A tryptophan on a β-strand is the landmark of this site, sharing the surface with several phenylalanines and a scattering of charged residues. The target is the C-terminal all-β domain of an Algoriphagus protein annotated as an alpha-amylase/branching enzyme.

Target sequence: MGEYMELHSFNRSQNPAYTNKAFAFARWDESQKLIVVTNFDEFQSVKTTLKLSPELLKAWNLKAGEREIKEVMFGKKKTTLRVTDTGAEIDLDFGPWESAVFEVR

Starting design, a 71-residue minibinder: SVEERLEELFEAFKDDKPFVGLFHKLQIIPSALGVEVELTEENVDLLEKIAESDDDDFEELIQKLMSSIFS

Structure prediction before any mutation:
């Protein structure tokens, strides 16, 4: 049993670069924090950032700074998570149809 | 049954790349999360609507489906 928070609505309203063909959400429990991102666009790549909502930042209590996070579904991708006092974001570079599950530690 | 409906839906839309892509994501993402997905009549209804949708409805239907499955 874990916690769930979709990130789509926040990014659609607060992130002009976020596409309407992407969907992102967080799932977590006491031992693991995951960000799931998926591109449903058949033809277009997505290169943007994903903003973590303030509610998620509060729930996860992330330390400020930059860190590398790894994709755990296929194990080949990694990206940067940047956390500041006012927000956090993850760099996204997805091909058509691509999905990723990033573990945040 | 939910399983029979799902099989019929897949057969009807197996040449529709957006649908096949979605179907594949629903197989692999739960495994990566360590979550068992219970497919309900509601979730199959949403899948059917997505398969039949145009671009205008896709975003809303995807949000409903993913939230229903993974919440």
């Amino acid at each position: 049993m874990g916690e769930y928070m979709e990130l789509h609505s926040f990014n659609r309203s607060q992130n002009p670069a976020y596409t309407n063909k992407a969907f992102a959400f967080a799932r977590w429990d006491e031992s693991q924090k995951l960000i799931v991102v998926t591109n449903f666009d058949e033809f277009q790549s997505v290169k943007t950032t994903l903003k973590l909502s303030p509610e998620l930042l509060k729930a996860w209590n992330l330390k400020a700074g930059e860190r590398e996070i790894k994709e755990v579904m296929f194990g080949k991708k990694k990206t940067t998570l940047r956390v500041t006092d006012t927000g956090a974001e993850i760099d996204l570079d997805f091909g058509p149809w691509e999905s990723a599950v990033f573990e945040v530690r | 049954s939910v399983e029979e409906r799902l099989e019929e839906l897949f057969e009807a839309f197996k040449d529709d790349k957006p649908f096949v892509g979605l179907f594949h994501k629903l197989q692999i993402i739960p495994s990566a999360l360590g979550v068992e997905v219970e497919l309900t009549e509601e979730n199959v209804d949403l899948l059917e609507k997505i398969a039949e949708s145009d671009d205008d409805d896709f975003e809303e239907l995807i949000q409903k489906l993913m939230s229903s499955i993974f919440s």

Every structure and outcome here is computed rather than measured, so any statement about binding is a prediction. The binder's helix 2 lies across target W97, T38, V36 and M73, while helix 4 runs along target F40, F23, F25 and Y4. Each trial modifies the current lead and is compared with it.

## Trial 1: M66F

Binder M66, in helix 4, rests against target F23. M66F is computed to be favorable and becomes the current lead. The phenylalanine keeps F23 and also reaches target F25 and F40, suggesting that a broad ring fills this aromatic patch better than a slender methionine.

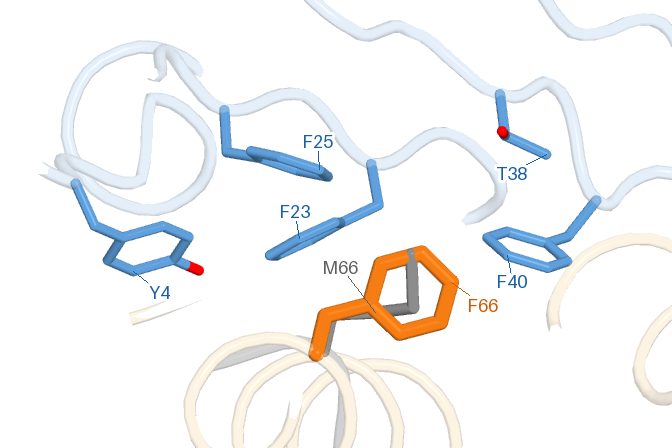
M66F with target F23, F25 and F40, showing the old side chain in gray, the new one in orange and target residues in blue. Only one of the repeated predictions is pictured each time, with dashes for its possible hydrogen bonds; the text counts only contacts that most of the models share.

## Trial 2: P18A+S53A

Binder P18, in helix 2, contacts target E42 and W97, while S53 sits in a loop with no lasting target contact. P18A+S53A is inferior by the score and is dropped. A18 keeps only W97, and binder L22 loses target F40. Helix 2 may sit less snugly, but the two changes cannot be separated here.

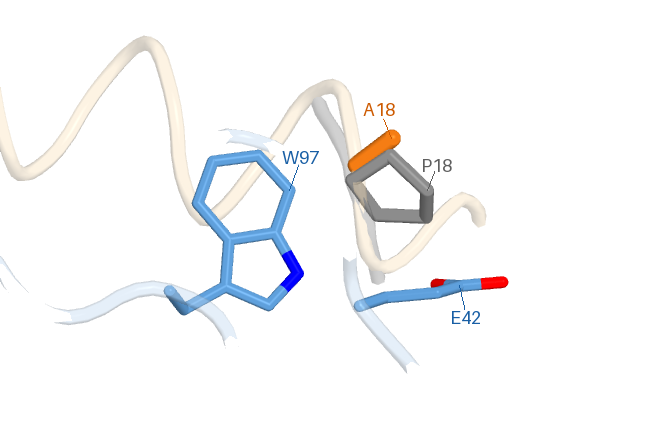
P18A beside target E42 and W97.

## Trial 3: K25Q

Binder K25, in helix 2, lies against target W97 and S99, hydrogen bonding to S99 and to the W97 backbone. K25Q is computed to be unfavorable, so lysine stays. Glutamine keeps the backbone bond and meets target T38 and F40, but gives up S99 and the packing against W97. Lysine's longer reach or its charge may matter.

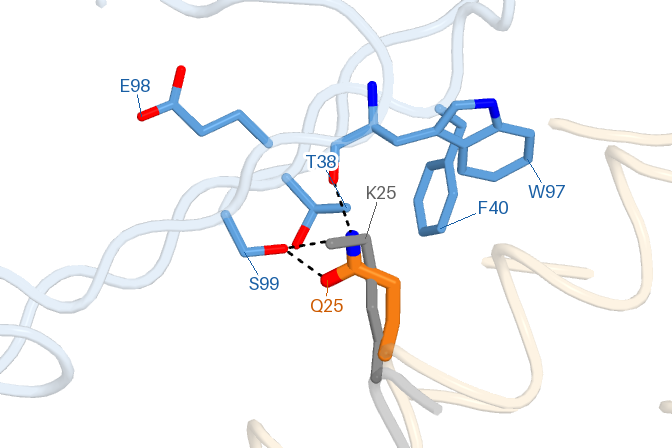
K25Q with target T38, F40, W97 and S99.

## Trial 4: G21S+I28V

In helix 2, binder G21 grazes target W97 and I28 leans on target M73. By the score, G21S+I28V is inferior, and neither change is kept. S21 gains contact with W97, but the shorter V28 hardly reaches M73, and binder L22 loses target F40. The lost hydrophobic contact may outweigh the gain, though either change could be responsible.

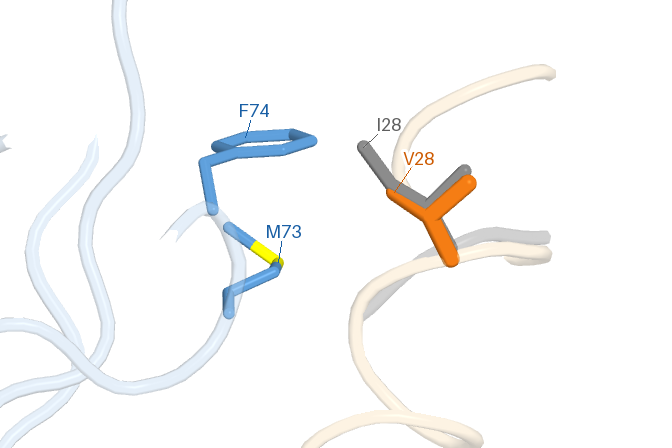
I28V near target M73 and F74.

## Trial 5: K17S+Q63K

Binder K17, in helix 2, only brushes target W97, while Q63, in helix 4, contacts target F23 and hydrogen bonds to E6. K17S+Q63K is superior by the score and takes over as the current lead. S17 hydrogen bonds to target E42, and K63 stays against E6 and F23 while bonding to target S9. Either new hydrogen bond could contribute.

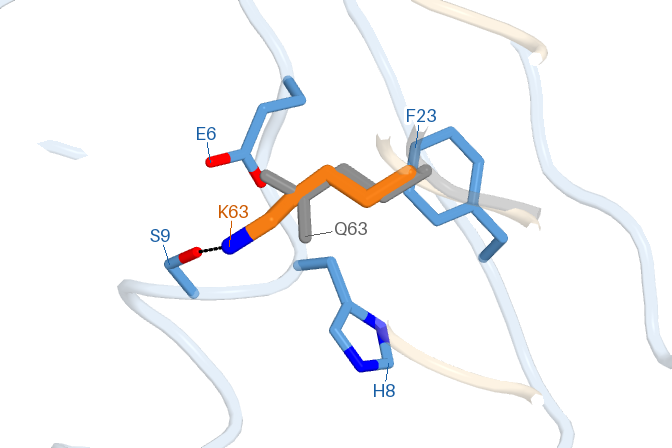
Q63K among target E6, H8, S9 and F23.

## Trial 6: S67H

Binder S67, in helix 4, sits against target Y4. S67H is computed to be about neutral and is not adopted. Histidine meets the same tyrosine, and a few hydrophobic contacts appear elsewhere, but the larger side chain seems to offer no net benefit.

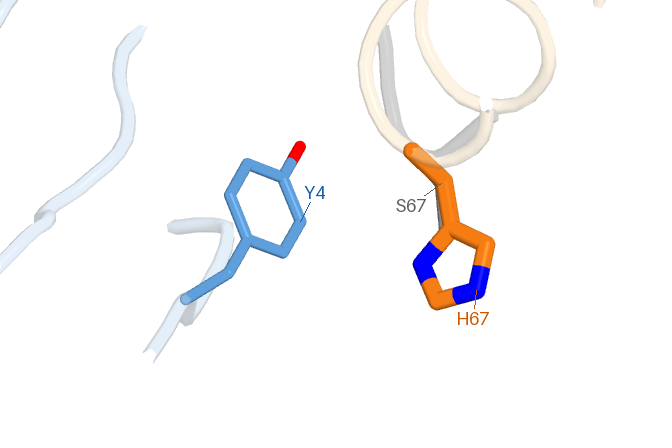
S67H next to target Y4.

## Trial 7: L33A+F58L

Binder L33, in helix 2, nestles against target F25, V36 and V101, and F58, in helix 4, meets target F40. L33A+F58L is computed to be strongly unfavorable and is discarded. Both smaller residues make only glancing contact, and the binder shifts, losing its S17 bond to target E42 and the packing of K25 against target T38 and W97. Removing hydrophobic bulk from both helices probably unseats it, though each change's share is unknown.

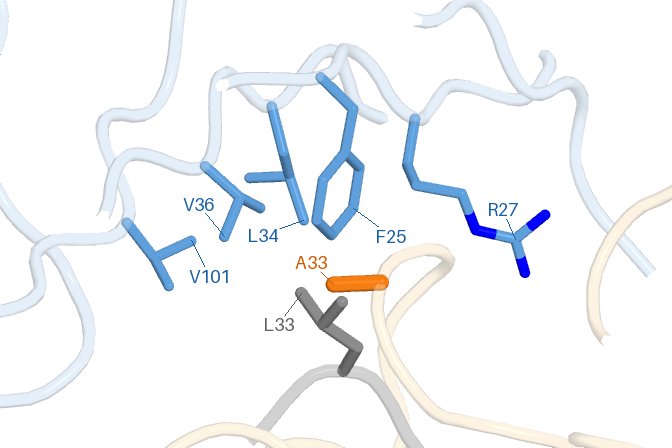
L33A with target F25, R27, L34, V36 and V101.

## Trial 8: K25Q

In the current lead, binder K25 contacts target T38 and W97 and bonds to S99 and the W97 backbone. K25Q comes out inferior by the score and is set aside. Glutamine now preserves both hydrogen bonds, although it loses the packing against W97. Those bonds alone evidently do not account for the preference for lysine.

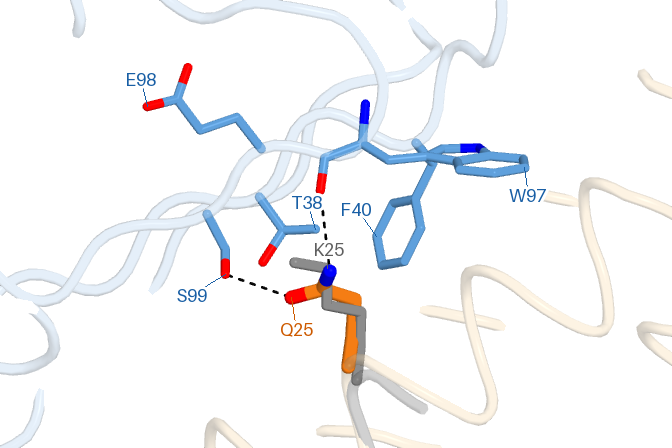
K25Q beside target T38, W97, E98 and S99.

## Trial 9: I29V+E59K

Binder I29, in helix 2, lightly touches target F25, V36, T38 and S99. Binder E59, in helix 4, forms a salt bridge with target R12, hydrogen bonds to H8 and contacts N20. I29V+E59K is far inferior by the score and is rejected. No reliable bound arrangement emerges, so there are no new contacts to read. Placing a positive charge opposite R12 is the likelier cause, but I29V cannot be excluded.

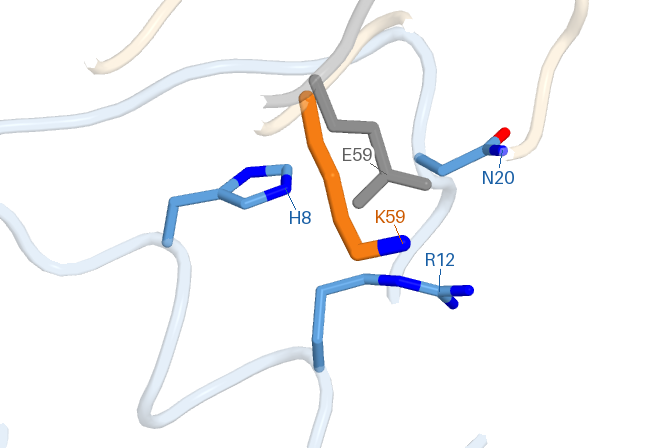
E59K with target H8, R12 and N20.

## Trial 10: F66L

Binder F66 spans target F23, F25 and F40. F66L is computed to be unfavorable, and phenylalanine remains. Leucine holds F23 and F40 but misses F25, as the original methionine did, so hydrophobicity alone seems insufficient without the ring's reach.

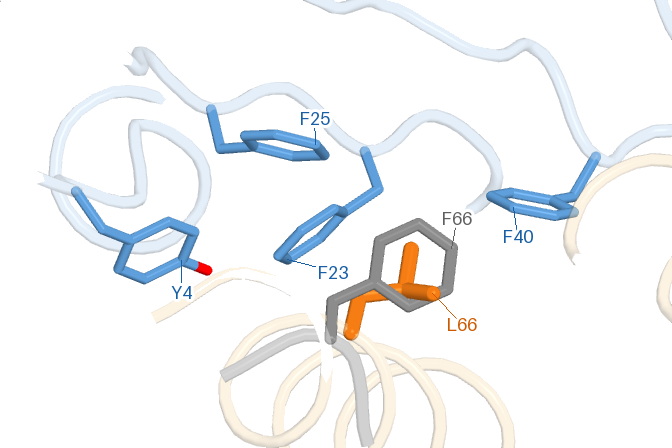
F66L among target F23, F25 and F40.

## Trial 11: L22Y+K63V

Binder L22, in helix 2, touches target F40, while K63 contacts target E6 and F23 and bonds to S9. Together, L22Y+K63V is computed to be favorable, giving a new current lead. Y22 keeps F40, adds target W97 and hydrogen bonds to target K21, plausibly suiting an aromatic surface with a polar rim. V63 trades the S9 bond for contact with target H8. Some contacts near the binder's C-terminus loosen, and neither change can be credited alone.

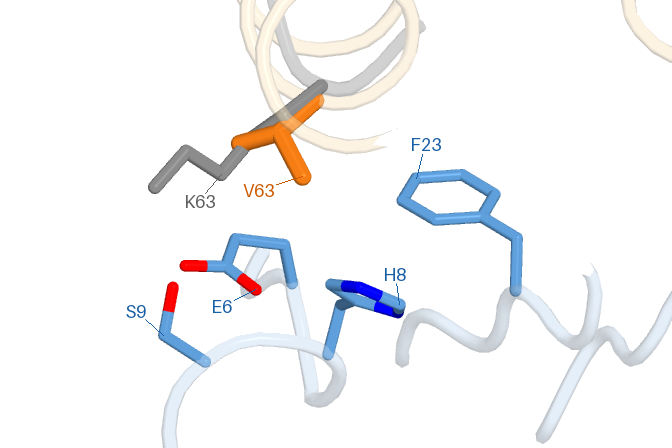
K63V with target E6, H8, S9 and F23.

## Trial 12: F66M+S67H

Binder F66 covers target F23, F25 and F40, and its neighbor S67 now just skims target Y4. The score rates F66M+S67H inferior, leaving the current lead in place. M66 loses F25, while H67 remains marginal. Since S67H was about neutral earlier, losing the phenylalanine is the more likely explanation.

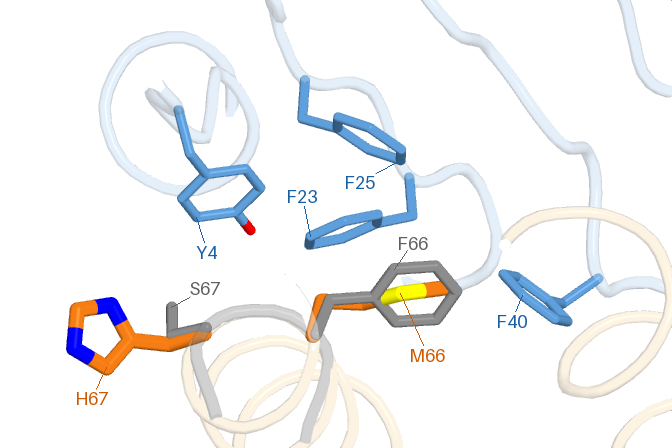
F66M+S67H with target Y4, F23, F25 and F40.

## Trial 13: K25Q

Binder K25 now lies against target T38, F40 and W97, still bonding to S99 and the W97 backbone. Here K25Q is computed to be strongly unfavorable, and lysine is retained. Glutamine keeps all of this except T38, while binder P18 loses target E42 and binder D55 loses its backbone bond to target N20. No single lost contact explains all the glutamine results. Lysine's positive charge may help near target E98, although no salt bridge is seen.

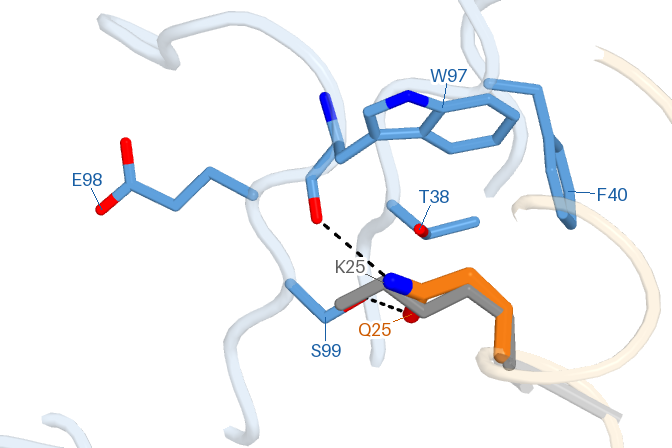
K25Q among target T38, F40, W97, E98 and S99.

## Trial 14: E60G+S67H

In helix 4, binder E60 has no persistent target contact and S67 grazes target Y4. E60G+S67H is about level by the score and is not carried forward. G60 and H67 engage the target no more than their predecessors, consistent with both positions being peripheral.

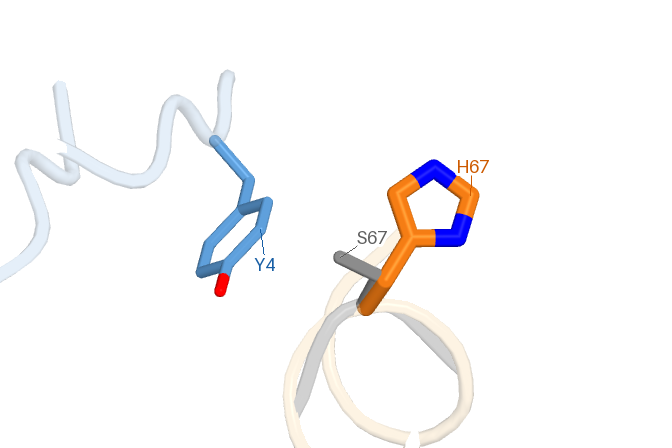
S67H near target Y4.

## Trial 15: F66M

Binder F66 bridges target F23, F25 and F40. On its own, F66M proves inferior by the score, so the ring stays. Methionine retains only F23. This supports the reading of trial 12, and every methionine or leucine modeled here has missed F25.

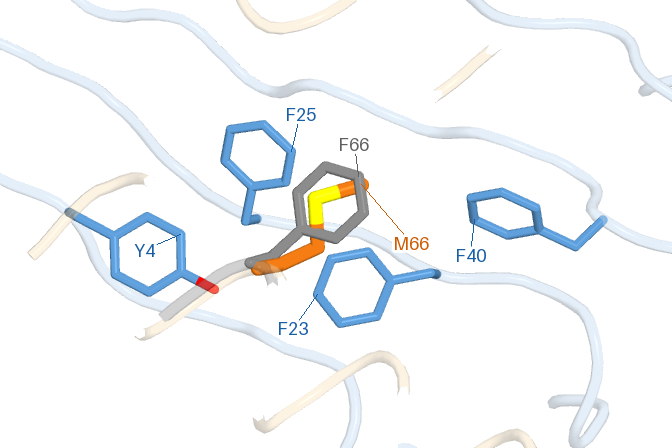
F66M beside target F23, F25 and F40.

## Trial 16: P18A

Binder P18 rests against target E42. P18A is computed to make little difference, and proline is kept. Alanine only brushes target E42 and W97, so the proline contact appears dispensable in this design. The loss in trial 2 may reflect S53A or the different surrounding sequence.

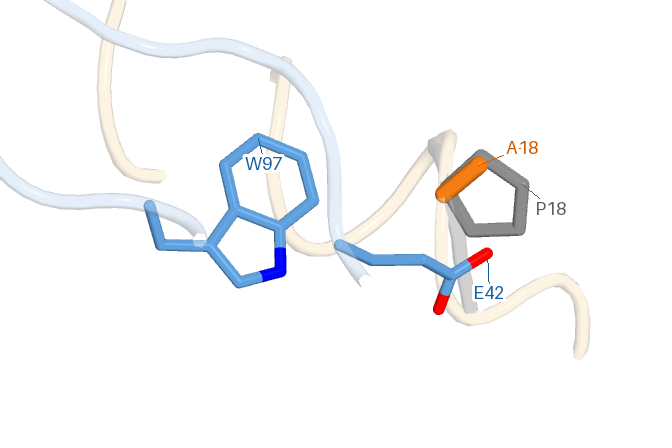
P18A with target E42 and W97.

## Trial 17: H24R+I28L

In helix 2, binder H24 makes no sustained target contact and I28 faintly touches target F74. By the score, H24R+I28L is far inferior and is dropped. L28 actually sits more firmly against F74, R24 stays clear of the target, and binder D55 loses its backbone bond to target N20. These contacts do not explain so large a loss.

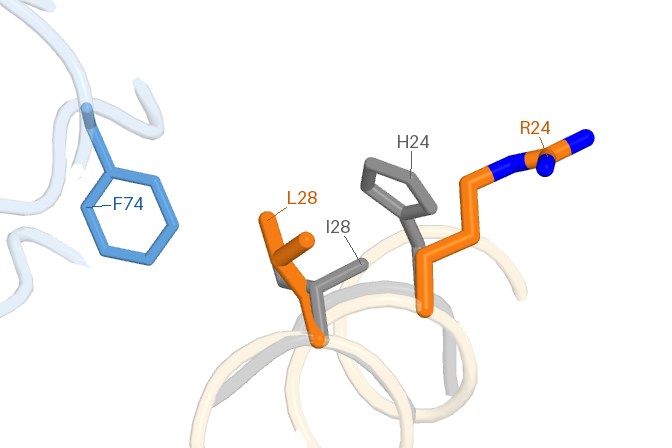
H24R+I28L with target F74.

## What the target wants

The best design is the lead from trial 11, carrying K17S+L22Y+Q63V+M66F relative to the start. It is far superior to the starting design by the score, and its interface is predicted with confidence.

Final sequence: SVEERLEELFEAFKDDSPFVGYFHKLQIIPSALGVEVELTEENVDLLEKIAESDDDDFEELIVKLFSSIFS

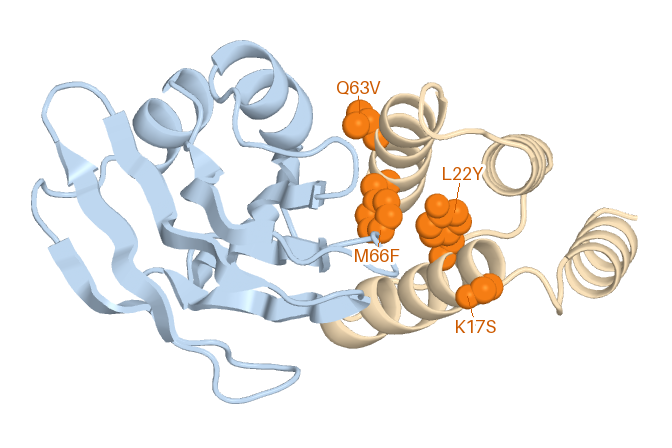
The final complex, with the target pale blue, the binder pale orange and side chains that differ from the start as orange spheres.

The predictions most clearly favor two binder residues: phenylalanine at 66, spanning target F23, F25 and F40, and lysine at 25, lying along target W97 and bonding to its backbone and to S99. Binder I29, L33, F58, I62 and F70 supply the surrounding hydrophobic contact, though none was changed alone.

Evidence from paired changes favors tyrosine at binder position 22 against target F40, W97 and K21, valine at 63 against target H8 and F23, and serine at 17 bonding to target E42. Acidic binder residues at 55 and 59 complement target K21 and R12. Binder positions 18, 60 and 67 appear tolerant of the changes tried, at least in the final design.

The predictions argue against methionine or leucine at 66, glutamine at 25, and shrinking 33 and 58 together. They also disfavor H24R+I28L, for unclear reasons, and I29V+E59K, probably because it reverses the charge facing target R12.